# Engineering an antibody Fv against neuferricin

The target was the cytochrome b5 heme-binding domain of human neuferricin: FRLFIPEELSRYRGGPGDPGLYLALLGRVYDVSSGRRHYEPGSHYSGFAGRDASRAFVTGDCSEAGLVDDVSDLSAAEMLTLHNWLSFYEKNYVCVGRVT

The starting binder was an antibody Fv: VH: QVQLQQSGPRLVRPSQTLSLTCAISGDSISSDNSAWSWIRQSPSRGLEWLGRTYYNSRWINYYAVSVKSRITVNPDTSRNQFTLQLNSVTPEDTALYYCARGYRDGPLAFYLDYWGQGTLVTVSS VL: QSALTQPASVSGSPGQSITISCTGTSSEKVLFDVVSWYQQHPDKAPKVLLYDLNERPSGVSSRFSGSKSGNTASLTISGLQAEDQADYHCSSITSNMLAVFGGGTKLTVL

Backbone model:
Amino acid sequence: FRLFIPEELSRYRGGPGDPGLYLALLGRVYDVSSGRRHYEPGSHYSGFAGRDASRAFVTGDCSEAGLVDDVSDLSAAEMLTLHNWLSFYEKNYVCVGRVT
Amino acid sequence: QVQLQQSGPRLVRPSQTLSLTCAISGDSISSDNSAWSWIRQSPSRGLEWLGRTYYNSRWINYYAVSVKSRITVNPDTSRNQFTLQLNSVTPEDTALYYCARGYRDGPLAFYLDYWGQGTLVTVSS
Amino acid sequence: QSALTQPASVSGSPGQSITISCTGTSSEKVLFDVVSWYQQHPDKAPKVLLYDLNERPSGVSSRFSGSKSGNTASLTISGLQAEDQADYHCSSITSNMLAVFGGGTKLTVL
């Protein structure tokens, strides 16, 4: 279990020479290597790798501006959707830390 | 092989409750990667997703805004089936109703990989 | 009015390629990275052709492919065949995890 600063987490994009393939959701960092076909470079969701893109899980904005962790303006229903996603990642992937 | 078998009445009077049942074989209703949806089809609106239920640590329901005040989708784990209840129907609810399994093996959305045979429900006095 | 707009009809000749568009309306925020496409022959239930934009289930011909640009997803059918004559529906989800379908496109093979 590790604490990651955003710069450190950003190295885990699953590319050549990268130390692994991680993403963060609501500040929890997951090893998504078993889902590589979704998150590796060139994949549909490669923008989620190496960062906390919690907002995009609800908004669907996968541009650089949308791949951010700011959920402060999300509704209660949207936050429930994020927690349902957190349950999915907790069930399907290993939590390896948190973002600080 | 997953199969979905629909049952229920084909004629419902206005203001009554439309109830349909979808029995599942070849999968469990509480399967981790599966969701259970109702969809209807009419000439005026095409395909219209109505709602889904699925299990992820608890039963989770989503309903289309257009029917949210009138719809319930209920799982029945003991019978491995799920039901649609649509209250206060009008002739506008006349449609061909399908149940379907949603499946995902990655992030975000379910896709509908198995469909029931369809039930034409007429709402008429 | 659907949150996804499709042309009502398209046509093509055997052997040609055709494209069916699926465009988001301004009233709903729709996730275009997870668009799915369904083929429906007369009097049959829809059958999934593609999911997650361009992923193909086992048994679906490689003649079917998907793509997106901005607020529009596209289904391309190459090497058009008579049996491709059917209705085609796009679907995705909103940011509130509600599913939506396009209005459907009737493909005629001439």

Binder residues carry the prefix H: (heavy chain) or L: (light chain), and target residues carry none. Numbering is sequential along each chain rather than by an antibody scheme. All structures and binding effects here were predicted by computation, not measured at the bench.

The site was largely helical. From CDR-H3, H:Pro107 and H:Leu108 lay against Tyr45, the leucine also reaching Phe57, while H:Arg104 met Phe88 and H:Asp105 formed a salt bridge with Arg37. CDR-H2 touched Asn84 and Ser87, and H:Asp32 paired with Lys91. The light chain covered the loop residues His44, Tyr45 and Gly60, along with helical Val58, Thr81 and Trp85. This Fv was the first working design.

## Round 1: H:N56Q + H:L108F

The H:N56Q + H:L108F mutant was predicted to bind less avidly than the working design and was dropped. H:Asn56 in CDR-H2 had hydrogen-bonded to the Asn84 backbone and touched Ser87, while H:Leu108 had rested on Tyr45 and Phe57. Both edits added bulk, but no reliable complex emerged to show which was responsible.

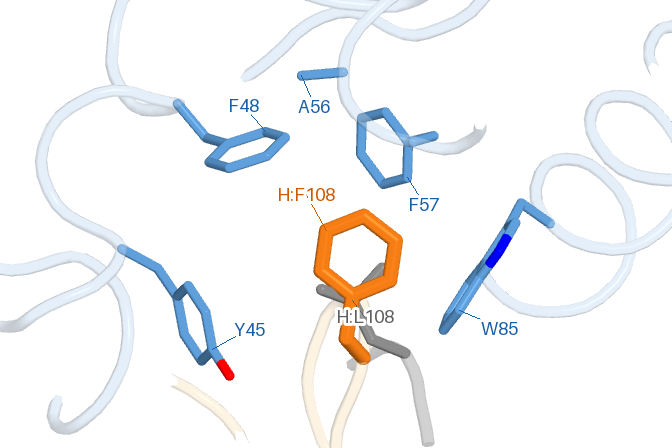
H:L108F, with the old side chain gray, the new one orange, and target residues Tyr45, Phe48, Phe57 and Trp85 blue. These views use one predicted model apiece and draw its polar contacts as dashes; the text goes by what most predictions agree on, which may be fewer bonds.

## Round 2: L:N96L

Variant L:N96L behaved in the model as a slightly improved binder and became the working design. The CDR-L3 asparagine had only grazed Glu78, whereas leucine packed against Ala77 and Glu78, probably suiting their methyl and methylene groups. L:Lys29 gained a salt bridge with Glu78, although CDR-H2 lost contacts with Asn84.

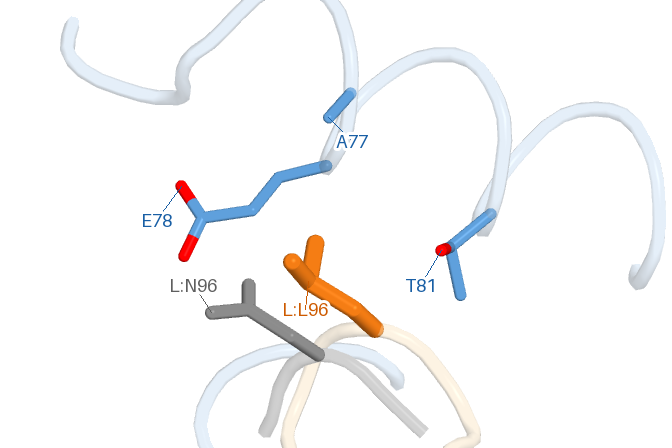
L:N96L beside Ala77, Glu78 and Thr81.

## Round 3: L:V34W

The L:V34W variant, set against the working design, was predicted to be a roughly equivalent binder and was not kept. Valine in CDR-L1 had scarcely reached Tyr45. Tryptophan hydrogen-bonded to it and spread across Tyr45, Phe57 and Gly60, but the L:Ser95 backbone lost its bond to Thr81, perhaps offsetting the gain.

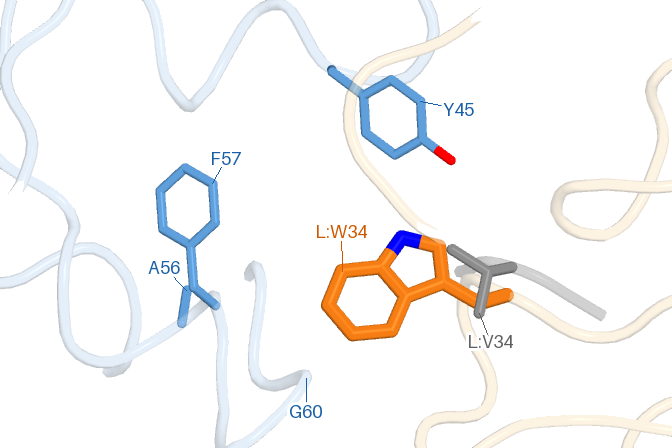
L:V34W with Tyr45, Ala56, Phe57 and Gly60.

## Round 4: H:D105T

The H:D105T mutant was expected to bind less avidly than the working design and was discarded. The CDR-H3 aspartate had paired with Arg37 and bonded through its backbone to His38. Neutral threonine cannot form that salt bridge, a plausible cause, though the mutant could not be placed on the target with confidence.

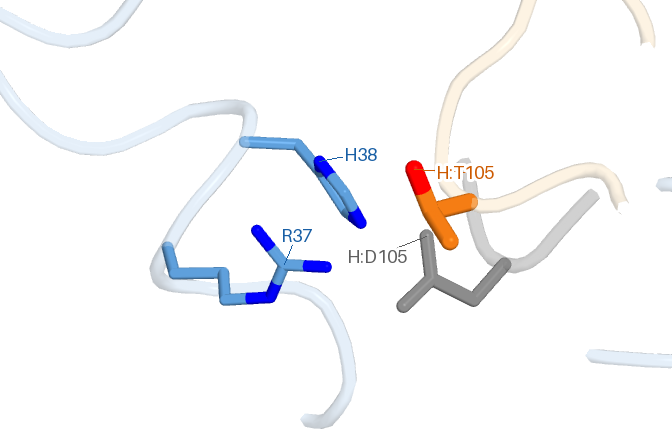
H:D105T near Arg37 and His38.

## Round 5: L:D52W

Variant L:D52W was modelled as a compromised binder, so the working design stood. The CDR-L2 aspartate had touched and hydrogen-bonded to Tyr45. Tryptophan bonded to His44 instead and covered His44, Tyr45 and Cys62. The Fv shifted and lost its salt bridges to Arg37 and Lys91, suggesting that fitting the large ring had distant costs.

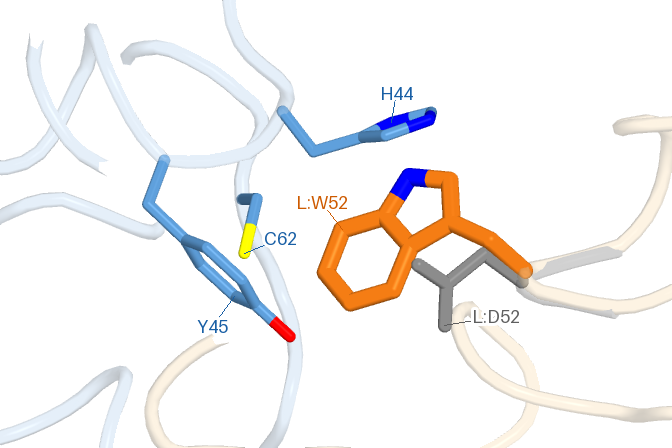
L:D52W with His44, Tyr45 and Cys62, the old binder superimposed on the new pose.

## Round 6: H:R104W + L:L96G

Set against the working design, H:R104W + L:L96G was a weaker predicted binder and was rejected. H:Arg104 had lain against Trp85 and Phe88, and L:Leu96 against Ala77 and Glu78. Glycine offers no side chain for packing, and rigid tryptophan may fit poorly, but the pose was too uncertain to test either idea.

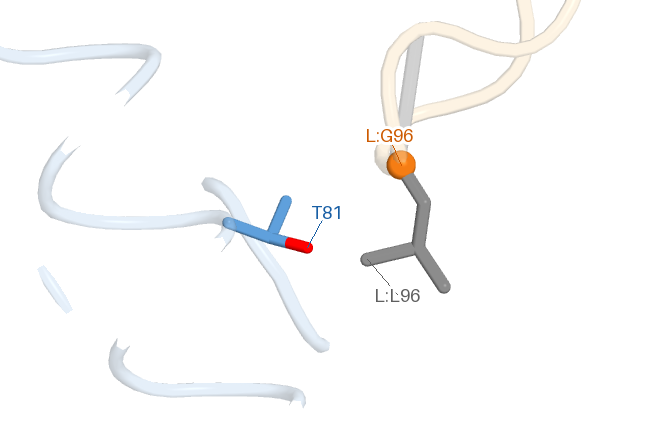
L:L96G near Thr81, the old binder superimposed on the new pose.

## Round 7: H:R104I + L:M97R

The H:R104I + L:M97R mutant was predicted to bind slightly less avidly than the working design and was set aside. Isoleucine only brushed Trp85, where H:Arg104 had covered Trp85 and Phe88. In CDR-L3, L:Arg97 preserved methionine's packing with Thr81 and Trp85 and added a hydrogen bond to the Phe57 backbone, possibly a partial compensation.

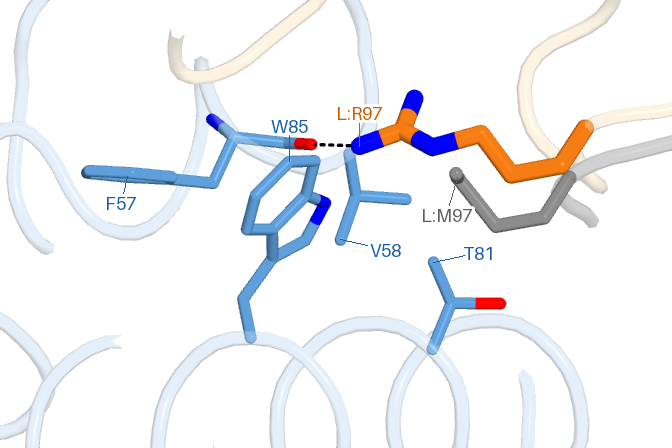
L:M97R among Phe57, Val58, Thr81 and Trp85.

## Round 8: H:Y103R + H:R104L

Variant H:Y103R + H:R104L behaved computationally as a poorer binder than the working design and was dropped. Neither tyrosine nor arginine at H:103 made lasting contact, and H:Leu104 merely skimmed Phe88. Arginine at H:104 may suit Trp85 and Phe88 because its long chain and flat, cationic tip can lie along aromatic rings.

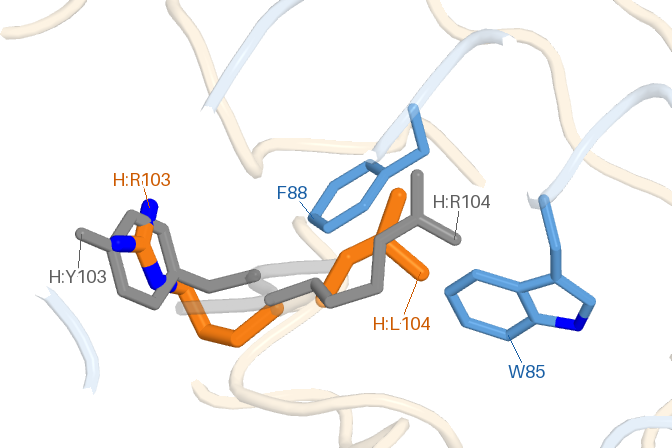
H:Y103R + H:R104L with Trp85 and Phe88.

## Round 9: H:P107F + H:L108V

The H:P107F + H:L108V variant was computed to be a weaker binder than the working design and was not kept. Phenylalanine retained proline's contacts with His38, Tyr39 and Tyr45 and added Trp85. The shorter valine touched Trp85 and Phe88 but gave up Tyr45 and Phe57. Salt bridges to Arg37 and Glu78 also disappeared, so reshaping CDR-H3 probably disturbed the wider fit.

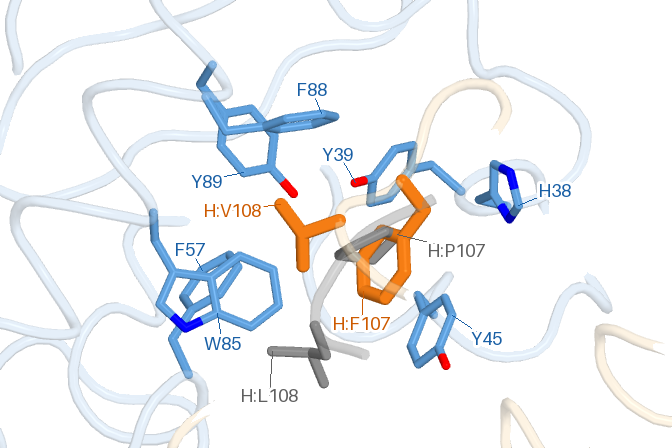
H:P107F + H:L108V among His38, Tyr39, Tyr45, Phe57, Trp85 and Phe88.

## Round 10: H:R104P + L:L31N

The H:R104P + L:L31N mutant was expected to bind less avidly, leaving the working design unchanged. H:Arg104 had contacted Trp85 and Phe88, and L:Leu31 in CDR-L1 had covered Thr59 and Gly60. Proline constrains the backbone and asparagine replaces a nonpolar surface with a polar one. Either might have hurt, but no dependable pose was obtained.

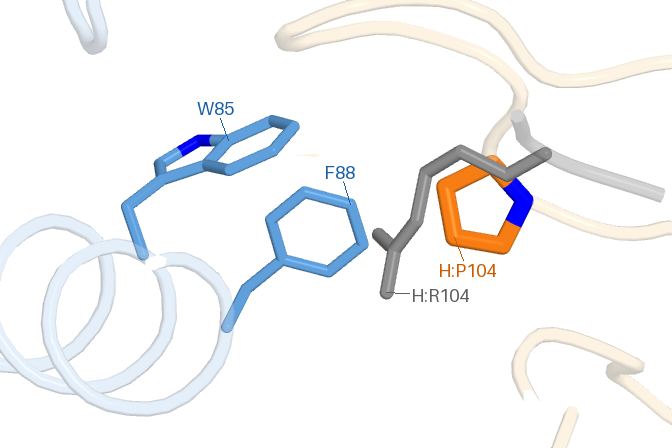
H:R104P beside Trp85 and Phe88.

## Round 11: L:L53S

Variant L:L53S behaved in the model as a compromised binder relative to the working design and was discarded. The CDR-L2 leucine had leaned on His44, whereas serine, probably too small to reach the ring, made no persistent contact. H:Leu108 also lost its packing with Tyr45 and Phe57.

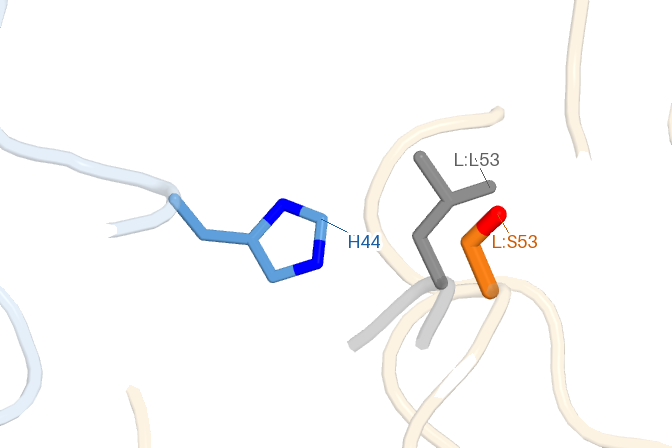
L:L53S near His44.

## Round 12: L:D33Q + L:V34A

The L:D33Q + L:V34A variant, set against the working design, was predicted to be a far stronger binder and replaced it. In CDR-L1, glutamine kept aspartate's backbone bond to His44 and its packing with His44 and Cys62. The longer, neutral side chain added a hydrogen bond to His44 and reached Tyr45. Alanine, like valine, only grazed Tyr45, and L:Asp52 gained contact with His44. Glutamine showed the more visible change, but alanine may have made room for it, so the credit belonged to the pair.

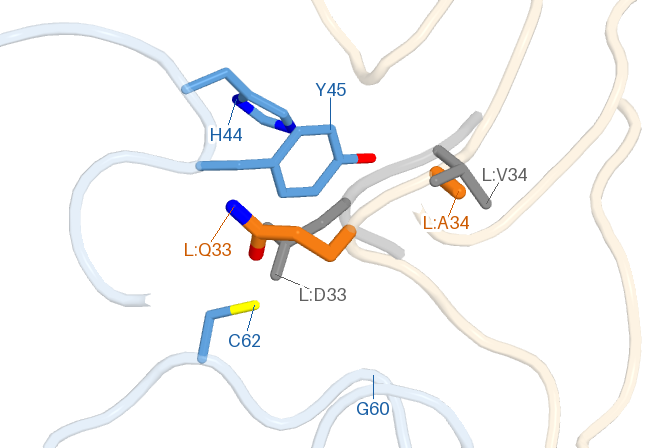
L:D33Q + L:V34A with His44, Tyr45, Gly60 and Cys62.

## Round 13: H:L108F + L:V30G

The H:L108F + L:V30G mutant was predicted to bind far less avidly than the working design and was rejected. Phenylalanine extended leucine's packing on Tyr45 and Phe57 to Phe48 and Trp85. Glycine formed a backbone-to-backbone bond with Thr59, where valine had made no stable contact. However, L:Leu31 lost Thr59 and Gly60, and L:Gln33 stopped packing against His44. Either the bulkier ring or the flexible glycine might have rearranged CDR-L1.

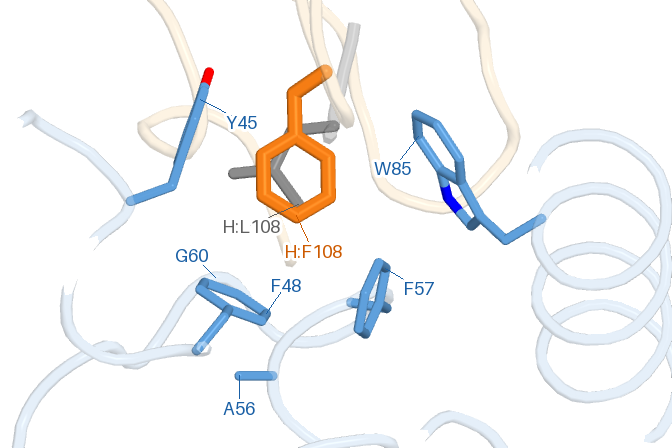
H:L108F among Tyr45, Phe48, Phe57 and Trp85.

## Round 14: H:N56W + H:P107F

Variant H:N56W + H:P107F was modelled as a severely compromised binder, and the working design stood. H:Asn56 had touched Ser87, while compact H:Pro107 had nestled among Tyr39, Tyr45 and Phe57. Crowding by the new rings was plausible, but without a trustworthy pose the cause remained open.

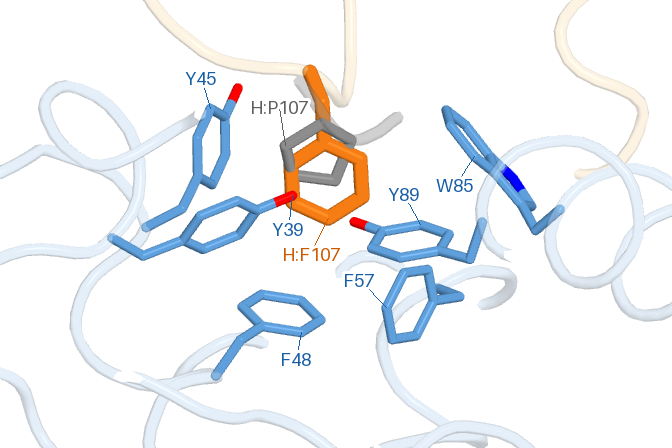
H:P107F with Tyr39, Tyr45, Phe57 and Trp85.

## Round 15: H:N56Q + L:L53V

Set against the working design, H:N56Q + L:L53V was a stronger predicted binder and was carried forward. H:Asn56 had simply rested on Ser87. Glutamine, one methylene longer, hydrogen-bonded to Ser87 and the Asn84 backbone and packed against Ser87 and Phe88. Valine preserved leucine's contact with His44. Neither edit was tested alone, but the result hinted that H:L108F had been the liability in round 1.

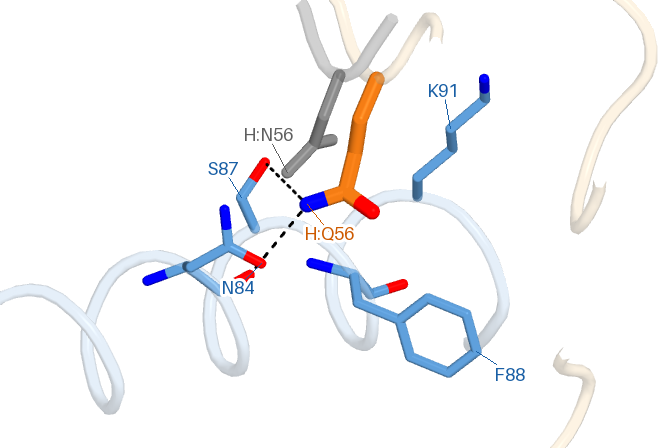
H:N56Q beside Asn84, Ser87, Phe88 and Lys91.

## Round 16: H:S57Y + L:E55Q

The H:S57Y + L:E55Q mutant was expected to bind less avidly than the working design and was dropped. The CDR-H2 serine had lightly touched Ser87 and Lys91, whereas tyrosine lay against Lys91 and bonded to its backbone. In CDR-L2, glutamine removed a negative charge and, like glutamate, hardly met His44. These contacts did not explain the decline.

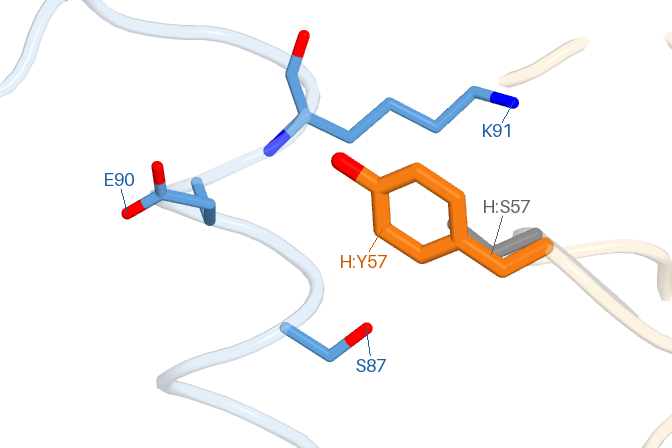
H:S57Y near Ser87, Glu90 and Lys91.

## Round 17: L:Q33M

Variant L:Q33M behaved computationally as a poorer binder than the working design and was not kept. Methionine still packed against His44, Tyr45 and Cys62, and its backbone bonded to His44 and Tyr45, but the side-chain hydrogen bond to His44 was gone. This single edit suggested that glutamine's amide mattered beyond filling space.

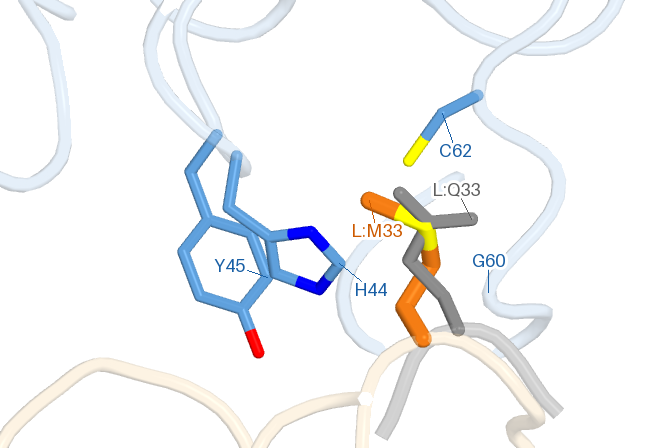
L:Q33M with His44, Tyr45, Gly60 and Cys62.

## Round 18: H:L108I + L:Q33N

The H:L108I + L:Q33N variant, set against the working design, was predicted to be a far weaker binder and was discarded. Isoleucine kept Tyr45 but exchanged Phe57 for Trp85. Asparagine held only Tyr45, losing His44 and Cys62, and CDR-H2 lost hydrogen bonds to Asn84 and Ser87. Both edits were chemically conservative, so reach, branching or both probably mattered.

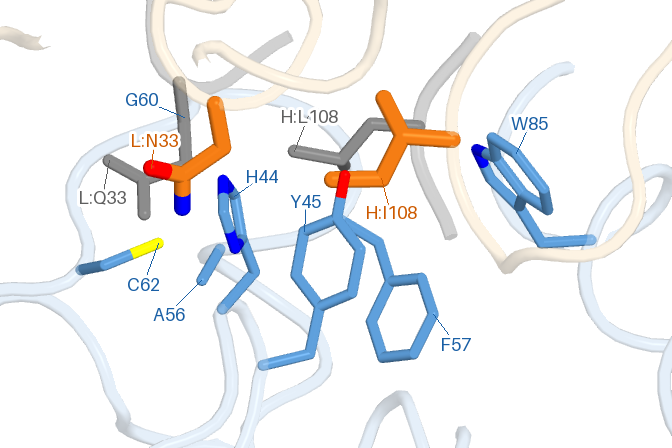
H:L108I + L:Q33N among His44, Tyr45, Phe57, Cys62 and Trp85.

## The final design

The best design came from round 15 and carried H:N56Q + L:D33Q + L:V34A + L:L53V + L:N96L. It was predicted to bind far better than the starting Fv, with a confidently modelled interface.

Its sequence was: VH: QVQLQQSGPRLVRPSQTLSLTCAISGDSISSDNSAWSWIRQSPSRGLEWLGRTYYQSRWINYYAVSVKSRITVNPDTSRNQFTLQLNSVTPEDTALYYCARGYRDGPLAFYLDYWGQGTLVTVSS VL: QSALTQPASVSGSPGQSITISCTGTSSEKVLFQAVSWYQQHPDKAPKVLLYDVNERPSGVSSRFSGSKSGNTASLTISGLQAEDQADYHCSSITSLMLAVFGGGTKLTVL

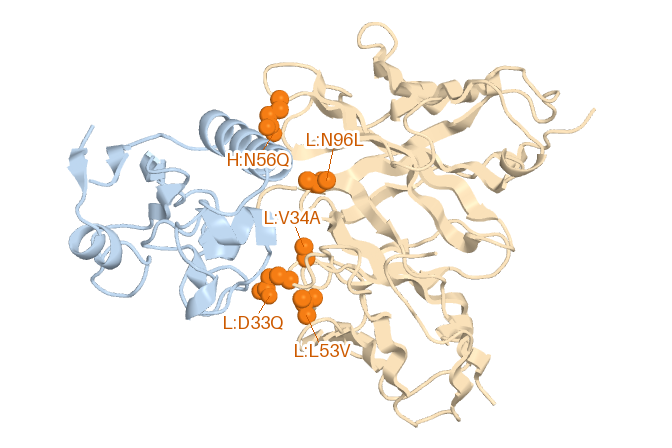
The whole final complex, with the target pale blue, the binder pale orange, and side chains that differ from the start as orange spheres.

## What the target wants from a binder

At the aromatic centre, the predictions favored the original CDR-H3: compact H:Pro107 and H:Leu108 against Tyr45 and Phe57, long H:Arg104 across Trp85 and Phe88, and acidic H:Asp105 opposite Arg37. Every variant that altered this loop fared worse, although only H:D105T was tested alone.

Around that centre, they favored amides long enough to reach hydrogen-bonding partners: L:Gln33 at His44 and, on less direct evidence, H:Gln56 at Asn84 and Ser87. Aliphatic side chains suited L:53, against His44, and L:96, against Ala77 and Glu78. The favored design also had salt bridges from H:Asp32 to Lys91 and from L:Lys29 to Glu78.

The predictions argued against tryptophan at L:52, serine at L:53, methionine at L:33 and, in the combinations tried, phenylalanine at H:107 or H:108. Larger aromatic side chains often added local contacts while others were lost elsewhere, and no variant that introduced one improved predicted binding.